Antibody Fv design against a probable Bacteroidota thioesterase

Target, a probable thioesterase from Bacteroidota: MKKSTYSFRVRYGETDKMGVVYHANYAQYLELGRTEWLRNIGFSYKWMEDNNIILPVINLNINYKKSAYYDDELCVVTKLKKLPTYRIEFYYEIRNNSGEILVTAETTLVFINNETKKLMKAPNYLLEKLKE

Starting Fv, numbered sequentially along each chain: VH: EVQLLESGGGLVQPGGSLRLSCAASGFTISDYTMSWVRQAPGKGLEWVSAIYGVRDRTYYADSVKGRFTISRDNSKNTLYLQMNSLRAEDTAVYYCAKSEFGSLGFDFWGQGTLVTVSS VL: DIQMTQSPSSLSASVGDRVTITCRASQSIIFMVNWYQQKPGKAPKLLIYAADDLQSGVPSRFSGSGSGTDFTLTISSLQPEDFATYYCQQSYNNKTTFGQGTKVEIK

Here is the predicted structure of the unmutated complex.
Amino acid sequence: MKKSTYSFRVRYGETDKMGVVYHANYAQYLELGRTEWLRNIGFSYKWMEDNNIILPVINLNINYKKSAYYDDELCVVTKLKKLPTYRIEFYYEIRNNSGEILVTAETTLVFINNETKKLMKAPNYLLEKLKE
Amino acid sequence: EVQLLESGGGLVQPGGSLRLSCAASGFTISDYTMSWVRQAPGKGLEWVSAIYGVRDRTYYADSVKGRFTISRDNSKNTLYLQMNSLRAEDTAVYYCAKSEFGSLGFDFWGQGTLVTVSS
Amino acid sequence: DIQMTQSPSSLSASVGDRVTITCRASQSIIFMVNWYQQKPGKAPKLLIYAADDLQSGVPSRFSGSGSGTDFTLTISSLQPEDFATYYCQQSYNNKTTFGQGTKVEIK
């Protein structure tokens, strides 16, 4: 399945006074990875916005293995779990720049028509991009 | 060019100690995860220990924890494995291996050094 | 610890055969599996990382698949140089483990 890698540096505001990344901020790092994944396949948030599609998270699972610290370089790897249906599901891993695994995670998102507020199938545009 | 050269293997009696070295060239070992992987004669691969470049965190297989210590000397670009309280089941070829960033796959291996623990 | 169980432990095949080796993890490791080839007297060689990514310089007849607990290494058309022992490895934990190996022999 399609995979995307995104690297970033931990900012001071993401850490506690010991310099440790606060656990809630890892959810934002997962979002960075997912956003990059969508961008890399050409299925942007702008395209979804123009087509009245929203993509809310309905489930988030994070497994914390080791801490990250202020000014660490981290890498989030985002991988599609399976072909989308009414849901799109991602796996994630976050590593520091030596390759030590810090976090593994999973998210489930659903496709919603923003006008009707009802569930919809994954757009054919997305499914065609995944075949490429 | 990446190279890993293990040394320090040999014959040792049960309960003895041995220190293995792995001289690295072509990369800076402090930037990567370094591991020891062993293989008993005619058997499969067994990961032994790793040291991670960031903060020098160390990890050990349960079979060696408390007896083996992984370390490195960054000024010499050299990885070490101190093996204490050796047992017959520690007899193996010991490989030094480098992980590729982002995958934890061992993309470079040394040639191995044989450790024989025999009474 | 995460146990990695390979199947089969050995197999016999002819040049040109499609070979499939499986690896099962004792818990979900998402996609964090690597595959290695080892020939007698040599160090292992990385083939596949992250379940399905081909290492640089590895022939395209090698492929990986799977996620969660079940993973597969496939050789689409076996060549004479592919007779070797193959290992899977989980990289989900910082305490990595290998499968027990699968020996591929000439028929």
């Amino acid at each position: 399945m399609k995979k995307s890698t995104y690297s970033f540096r931990v900012r001071y505001g993401e850490t506690d006074k010991m310099g440790v990344v606060y656990h809630a901020n890892y959810a934002q790092y997962l979002e960075l990875g997912r956003t990059e994944w969508l961008r890399n396949i050409g299925f942007s948030y702008k395209w979804m916005e123009d087509n009245n599609i929203i993509l809310p998270v309905i489930n988030l699972n994070i497994n914390y293995k080791k801490s990250a610290y202020y000014d660490d370089e981290l890498c989030v790897v985002t991988k599609l779990k399976k072909l989308p249906t009414y849901r799109i599901e991602f796996y994630y891993e976050i590593r520091n720049n030596s390759g030590e695994i810090l976090v593994t995670a999973e998210t489930t998102l659903v496709f919603i028509n923003n006008e009707t507020k009802k569930l919809m199938k994954a757009p054919n545009y997305l499914l065609e991009k995944l075949k490429e | 060019e990446v190279q890993l050269l293990e040394s320090g293997g040999g014959l040792v009696q049960p309960g003895g100690s041995l220190r293995l070295s792995c001289a690295a060239s072509g990369f800076t070992i402090s930037d990567y995860t370094m591991s020891w992987v062993r293989q008993a004669p005619g058997k499969g691969l067994e990961w032994v220990s790793a040291i991670y470049g960031v903060r020098d965190r160390t990890y050990y297989a349960d079979s060696v924890k408390g007896r083996f210590t992984i370390s490195r000397d960054n000024s010499k670009n050299t990885l070490y494995l101190q093996m204490n309280s050796l047992r017959a089941e520690d007899t193996a070829v010991y490989y030094c291996a480098k992980s590729e960033f982002g995958s934890l796959g061992f993309d470079f291996w040394g040639q191995g050094t044989l450790v024989t623990v025999s009474s | 610890d995460i146990q990695m169980t390979q199947s089969p432990s050995s197999l016999s095949a002819s040049v040109g055969d499609r070979v499939t080796i499986t690896c099962r993890a004792s818990q979900s490791i998402i996609f964090m599996v690597n595959w290695y080839q080892q020939k007698p007297g040599k160090a292992p060689k990385l083939l596949i990382y992250a379940a399905d990514d081909l290492q640089s310089g590895v022939p395209s007849r090698f492929s990986g698949s799977g996620s969660g607990t079940d993973f597969t290494l496939t050789i689409s058309s076996l060549q004479p140089e592919d007779f070797a022992t193959y290992y899977c490895q989980q990289s989900y934990n910082n305490k990595t483990t290998f499968g027990q190996g699968t020996k591929v022999e000439i028929k």

Every structure and outcome here is a prediction, with no affinity measurements behind it.

In round 1, VH Phe101Tyr + VL Tyr92Trp scored far below the starting design, which remained the parent sequence. VH Phe101 in CDR-H3 had rested against target Cys75, Asn96 and Asn97, whereas tyrosine kept only Asn97. In CDR-L3, tryptophan still packed against target Lys65 and Thr104 but lost the hydrogen bond to Thr104. Either change could have been responsible.

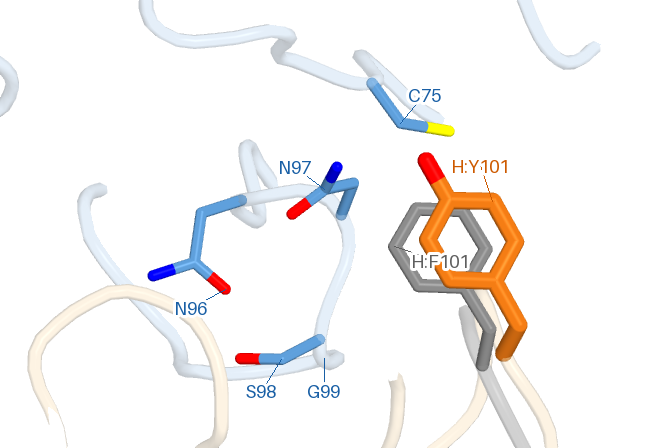
VH Phe101Tyr near target Cys75, Asn96 and Asn97, with the old side chain gray, the new one orange and target residues blue. Here and below, any dashes link polar atoms that lie close in one sampled model; the text counts only contacts that most of the models share.

Round 2, VH Gly53Ala + VL Ser91Tyr, gave a predicted gain and became the parent sequence. VL Ser91 in CDR-L3 had only grazed target Arg95, while the larger tyrosine reached Ile101, plausibly adding hydrophobic packing. VH residue 53 in CDR-H2 stayed in marginal contact with target Ser98. The pair came out ahead despite losing backbone hydrogen bonds from VH Thr33 and VL Ala50.

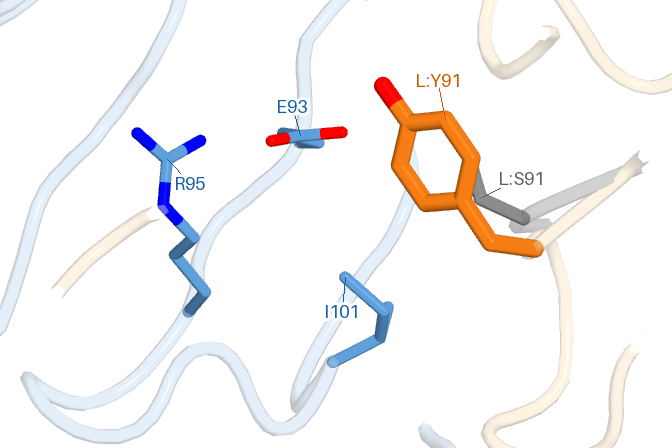
VL Ser91Tyr beside target Glu93, Arg95 and Ile101.

VH Tyr52Lys + Gly102Asp, in round 3, underperformed badly in silico and was dropped. In the parent, VH Tyr52 in CDR-H2 lay across the target's Ser98–Gly99–Glu100 loop, and VH Gly102 in CDR-H3 hydrogen-bonded to target Arg95 through its backbone. The variant could not be placed reliably, so its contacts offered no explanation.

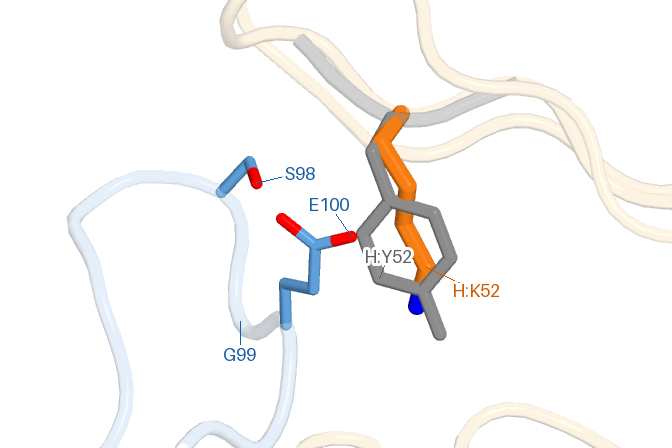
VH Tyr52Lys at target Ser98, Gly99 and Glu100.

Round 4 combined VH Tyr52Trp + VL Ile30Pro + Tyr92Phe, for a large predicted loss. Again the binding mode was uncertain. VL Ile30 in CDR-L1 had packed against target Tyr91 and Thr104, and phenylalanine lacks the hydroxyl of VL Tyr92, but no single cause could be identified.

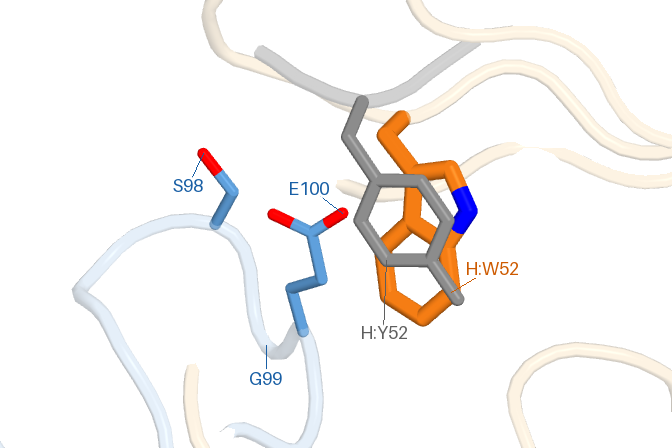
VH Tyr52Trp at target Ser98, Gly99 and Glu100.

With VH Val54Ser + VL Asn94Ile, round 5 ranked much lower than the parent sequence. Serine gave up valine's packing against target Asn96 and Ser98. In CDR-L3, isoleucine lost asparagine's contacts with target Glu100 and Ile101, including a hydrogen bond to the Ile101 backbone that its nonpolar side chain cannot make. The salt bridge from VH Arg55 to target Asp72 also disappeared.

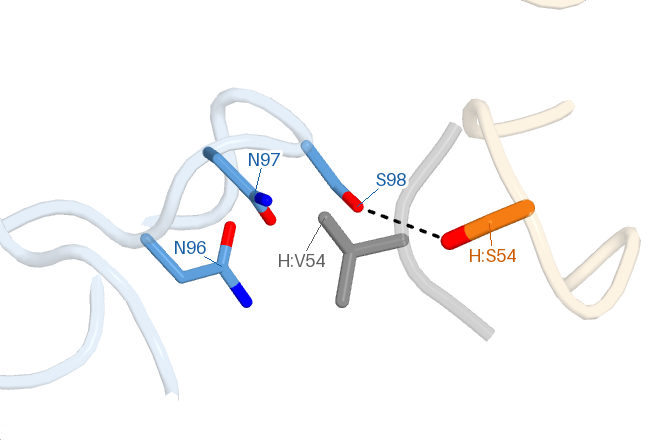
VH Val54Ser beside target Asn96, Asn97 and Ser98.

In round 6, VH Gly102Glu + Leu104Tyr scored below the parent sequence. Tyrosine packed against target Arg95, where leucine had only brushed Ile101. Glutamate, however, lost glycine's backbone hydrogen bond to Arg95 and found no stable partner. Together with round 3, this suggested that an acid at VH 102 is a poor fit despite the nearby arginine, perhaps for lack of room.

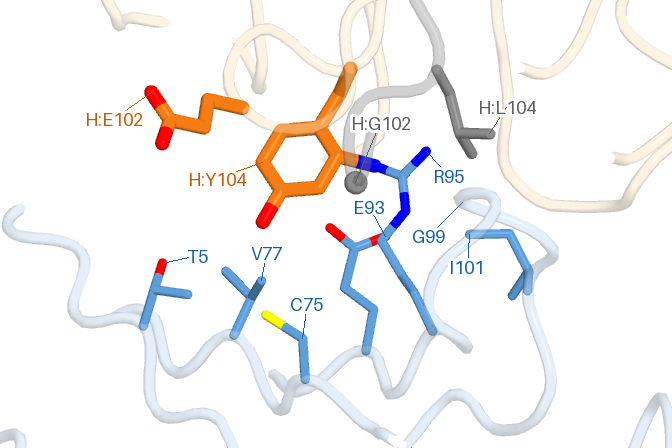
VH Leu104Tyr + Gly102Glu near target Glu93, Arg95 and Ile101.

Round 7's VH Asp31Lys + Leu104Val + VL Ile30Met outperformed the parent sequence in silico, and all three were carried forward. VH Val104 picked up packing against target Arg95, this time with VH Gly102 intact. Methionine kept isoleucine's contacts with target Tyr91 and Thr104, and VH residue 31 had no persistent contact before or after. The Arg95 packing was a plausible contributor, though it was not isolated.

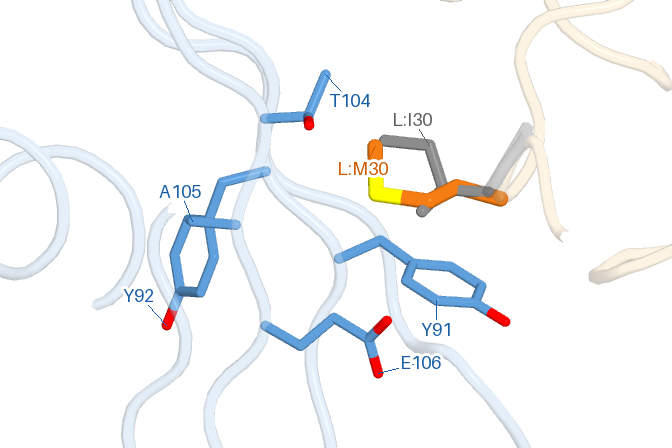
VL Ile30Met beside target Tyr91 and Thr104.

Round 8 introduced VH Tyr32Ser + Thr33Gly + Val54Pro + VL Asn93Asp, which ranked higher and became the parent sequence. In CDR-H1, Gly33 formed a main-chain hydrogen bond with the backbone of target Ser98, and Ser32 came just within reach of that residue. VH Pro54 packed less than valine had, but neighboring Ala53 gained backbone hydrogen bonds to target Asn96 and Ser98. VL residue 93 still only skimmed target Lys65. Smaller CDR-H1 side chains and a stiffer CDR-H2 may have let the backbone fit the target loop more closely.

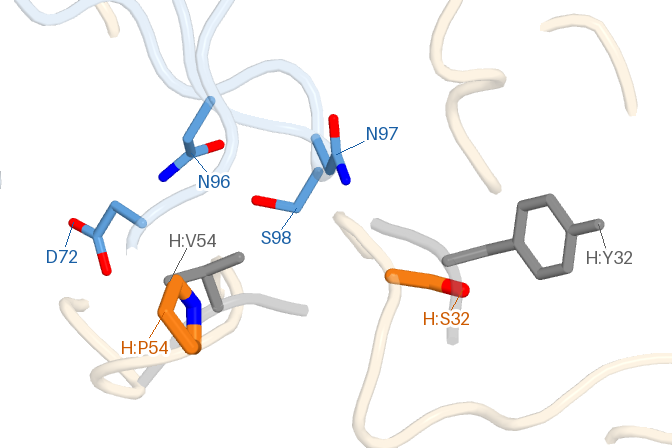
VH Val54Pro + Tyr32Ser near target Asp72, Asn96 and Ser98.

For VH Tyr52Leu + Ala53Trp + Tyr59Phe, round 9 returned a predicted loss. Tryptophan kept alanine's backbone bonds and added contact with target Asn97, but leucine retained only Glu100 of the three loop residues tyrosine had covered. VH Phe59, lacking the hydroxyl, lost both its hydrogen bond and its packing with target Glu100. VH Phe101 also came away from target Cys75 and Asn96.

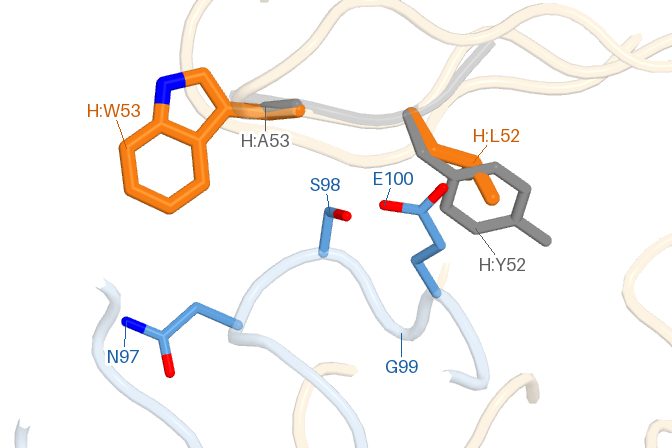
VH Ala53Trp + Tyr52Leu along target Asn97, Ser98, Gly99 and Glu100.

In round 10, VH Ser32Lys + Tyr52Glu + Phe101Gly + VL Met30Ala underperformed in silico. VH Gly101 kept the backbone bond to target Arg95 but shed all the ring's packing, and VL Ala30 lost target Thr104. VH Lys32 remained peripheral. VH Glu52 hydrogen-bonded to target Ser98 but sat against Glu100, where like charges may have repelled.

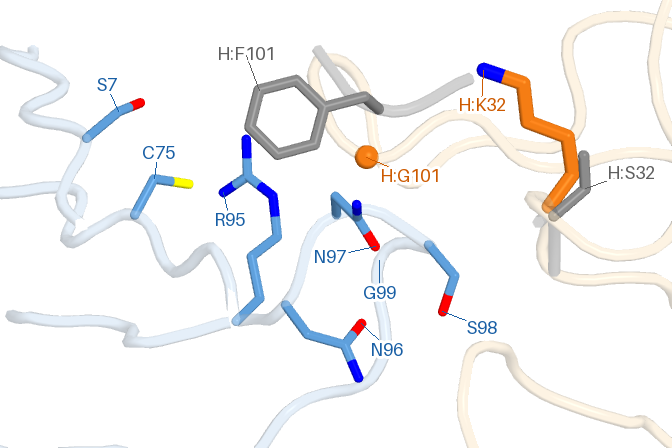
VH Phe101Gly + Ser32Lys near target Cys75, Arg95, Asn96 and Ser98.

Round 11, VL Phe31Leu + Asp52Asn, also ranked lower. The CDR-L1 phenylalanine had spanned target Val77, Lys79, Tyr91 and Glu93, while leucine reached only Lys79 and Tyr91. In CDR-L2, neutral asparagine lost the salt bridge to target Lys79. Both reduced coverage and the missing charge probably mattered, though they were not tested separately.

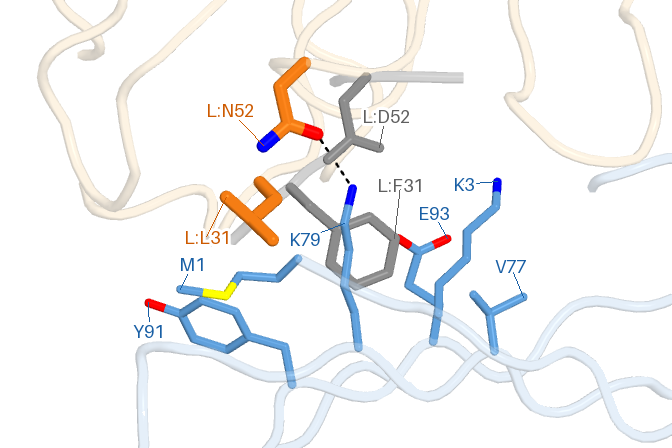
VL Phe31Leu + Asp52Asn near target Val77, Lys79, Tyr91 and Glu93.

VH Tyr52Lys + Phe101Ser scored about level with the parent sequence in round 12 and was not adopted. Lysine contacted only target Glu100, whose charge it complements. Serine retained the backbone bond to target Arg95 and contact with Asn97. Neither ring was therefore indispensable in this background, which pointed tentatively to Gly102Asp as the problem in round 3, although the parent then was different.

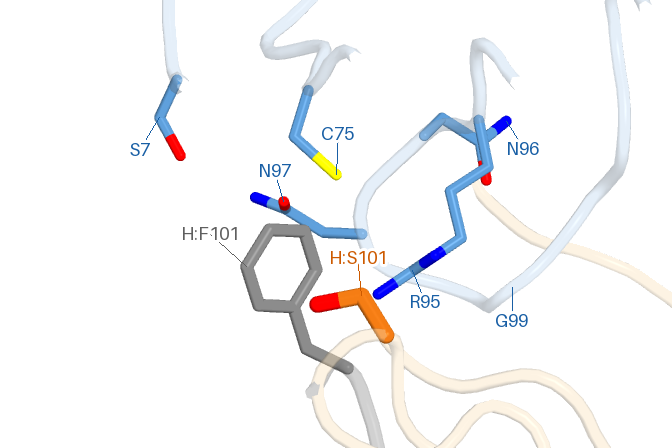
VH Phe101Ser near target Cys75, Arg95, Asn96 and Asn97.

In round 13, VH Val104Thr + VL Met30Ala ranked about the same, leaving the parent sequence unchanged. Threonine, similar in shape to valine, preserved the packing against target Arg95. Alanine held target Tyr91 and lost Thr104 at no evident cost, so it was probably not the main cause of the loss in round 10.

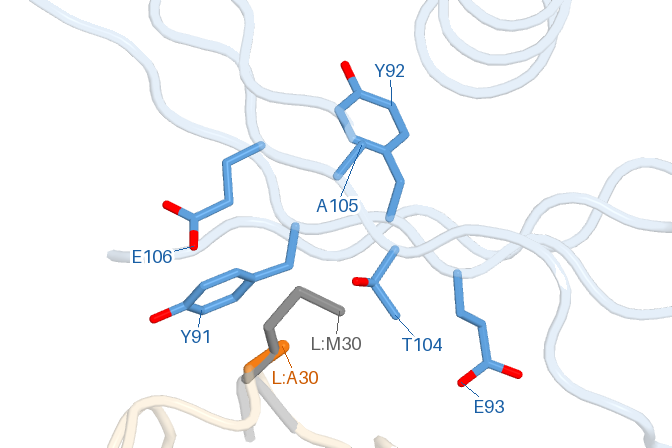
VL Met30Ala beside target Tyr91 and Thr104.

Round 14, VH Tyr52Gln + Ala53Ile + VL Met30Trp + Met32Thr, scored far below the parent sequence and was discarded. VL Met32 had packed against target Glu93, Ile101 and Thr104, which the shorter threonine might not span. With no trustworthy model of the complex, however, any of the four substitutions could have been at fault.

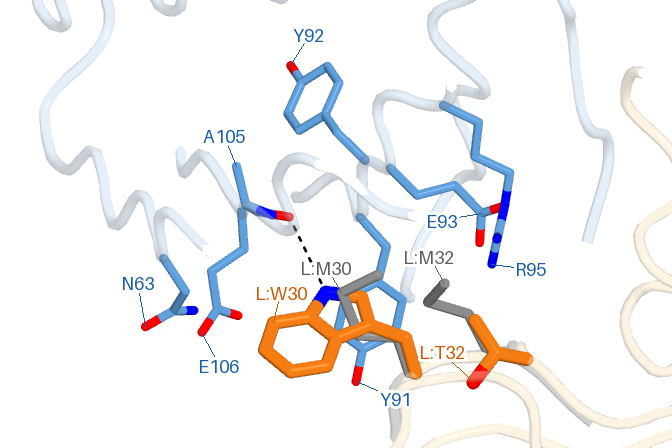
VL Met30Trp + Met32Thr near target Tyr91, Glu93 and Arg95.

The best design came from round 8 and also carried the substitutions of rounds 2 and 7. It ranked far higher than the starting design, with a confidently predicted interface.

Final sequence: VH: EVQLLESGGGLVQPGGSLRLSCAASGFTISKSGMSWVRQAPGKGLEWVSAIYAPRDRTYYADSVKGRFTISRDNSKNTLYLQMNSLRAEDTAVYYCAKSEFGSVGFDFWGQGTLVTVSS VL: DIQMTQSPSSLSASVGDRVTITCRASQSIMFMVNWYQQKPGKAPKLLIYAADDLQSGVPSRFSGSGSGTDFTLTISSLQPEDFATYYCQQYYDNKTTFGQGTKVEIK

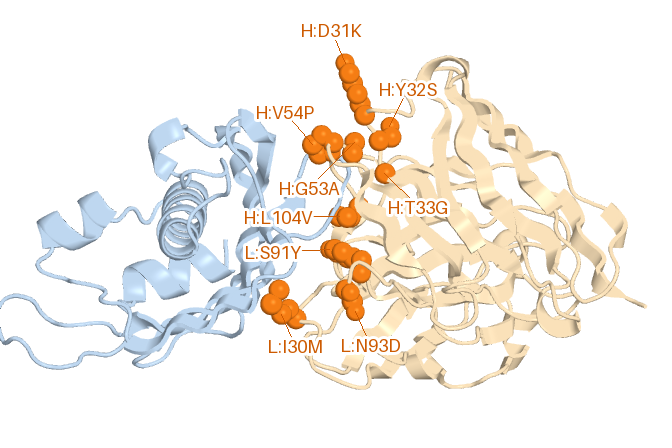
The final complex, with the target pale blue, the Fv pale orange and side chains that differ from the start as orange spheres.

Against this target, the predictions favored close backbone hydrogen bonding to the stretch from Arg95 to Ser98, supplied by VH Gly33, Ala53, Phe101 and Gly102, with a compact valine or threonine at VH 104. VH Tyr52 and Phe101 added packing, although lysine and serine together did about as well. Around that core, the favored design paired charges: VH Arg55 and Arg57 with target Asp72 and Glu100, and VL Asp52 and Asp53 with target Lys79 and Lys3.

On the target's strands and adjoining Ile101, the predictions favored aromatic or long hydrophobic side chains at VL Phe31, Met32 and Tyr91, while VL 30 tolerated alanine. They also favored keeping the hydrogen-bonding side chains of VH Tyr59, VL Tyr92 and VL Asn94, directed at target Glu100, Thr104 and the Ile101 backbone, respectively. The changes to avoid were removing those polar groups, placing an acid at VH 102, and shrinking VL Phe31 while neutralizing VL Asp52, bearing in mind that every substitution was tested alongside others.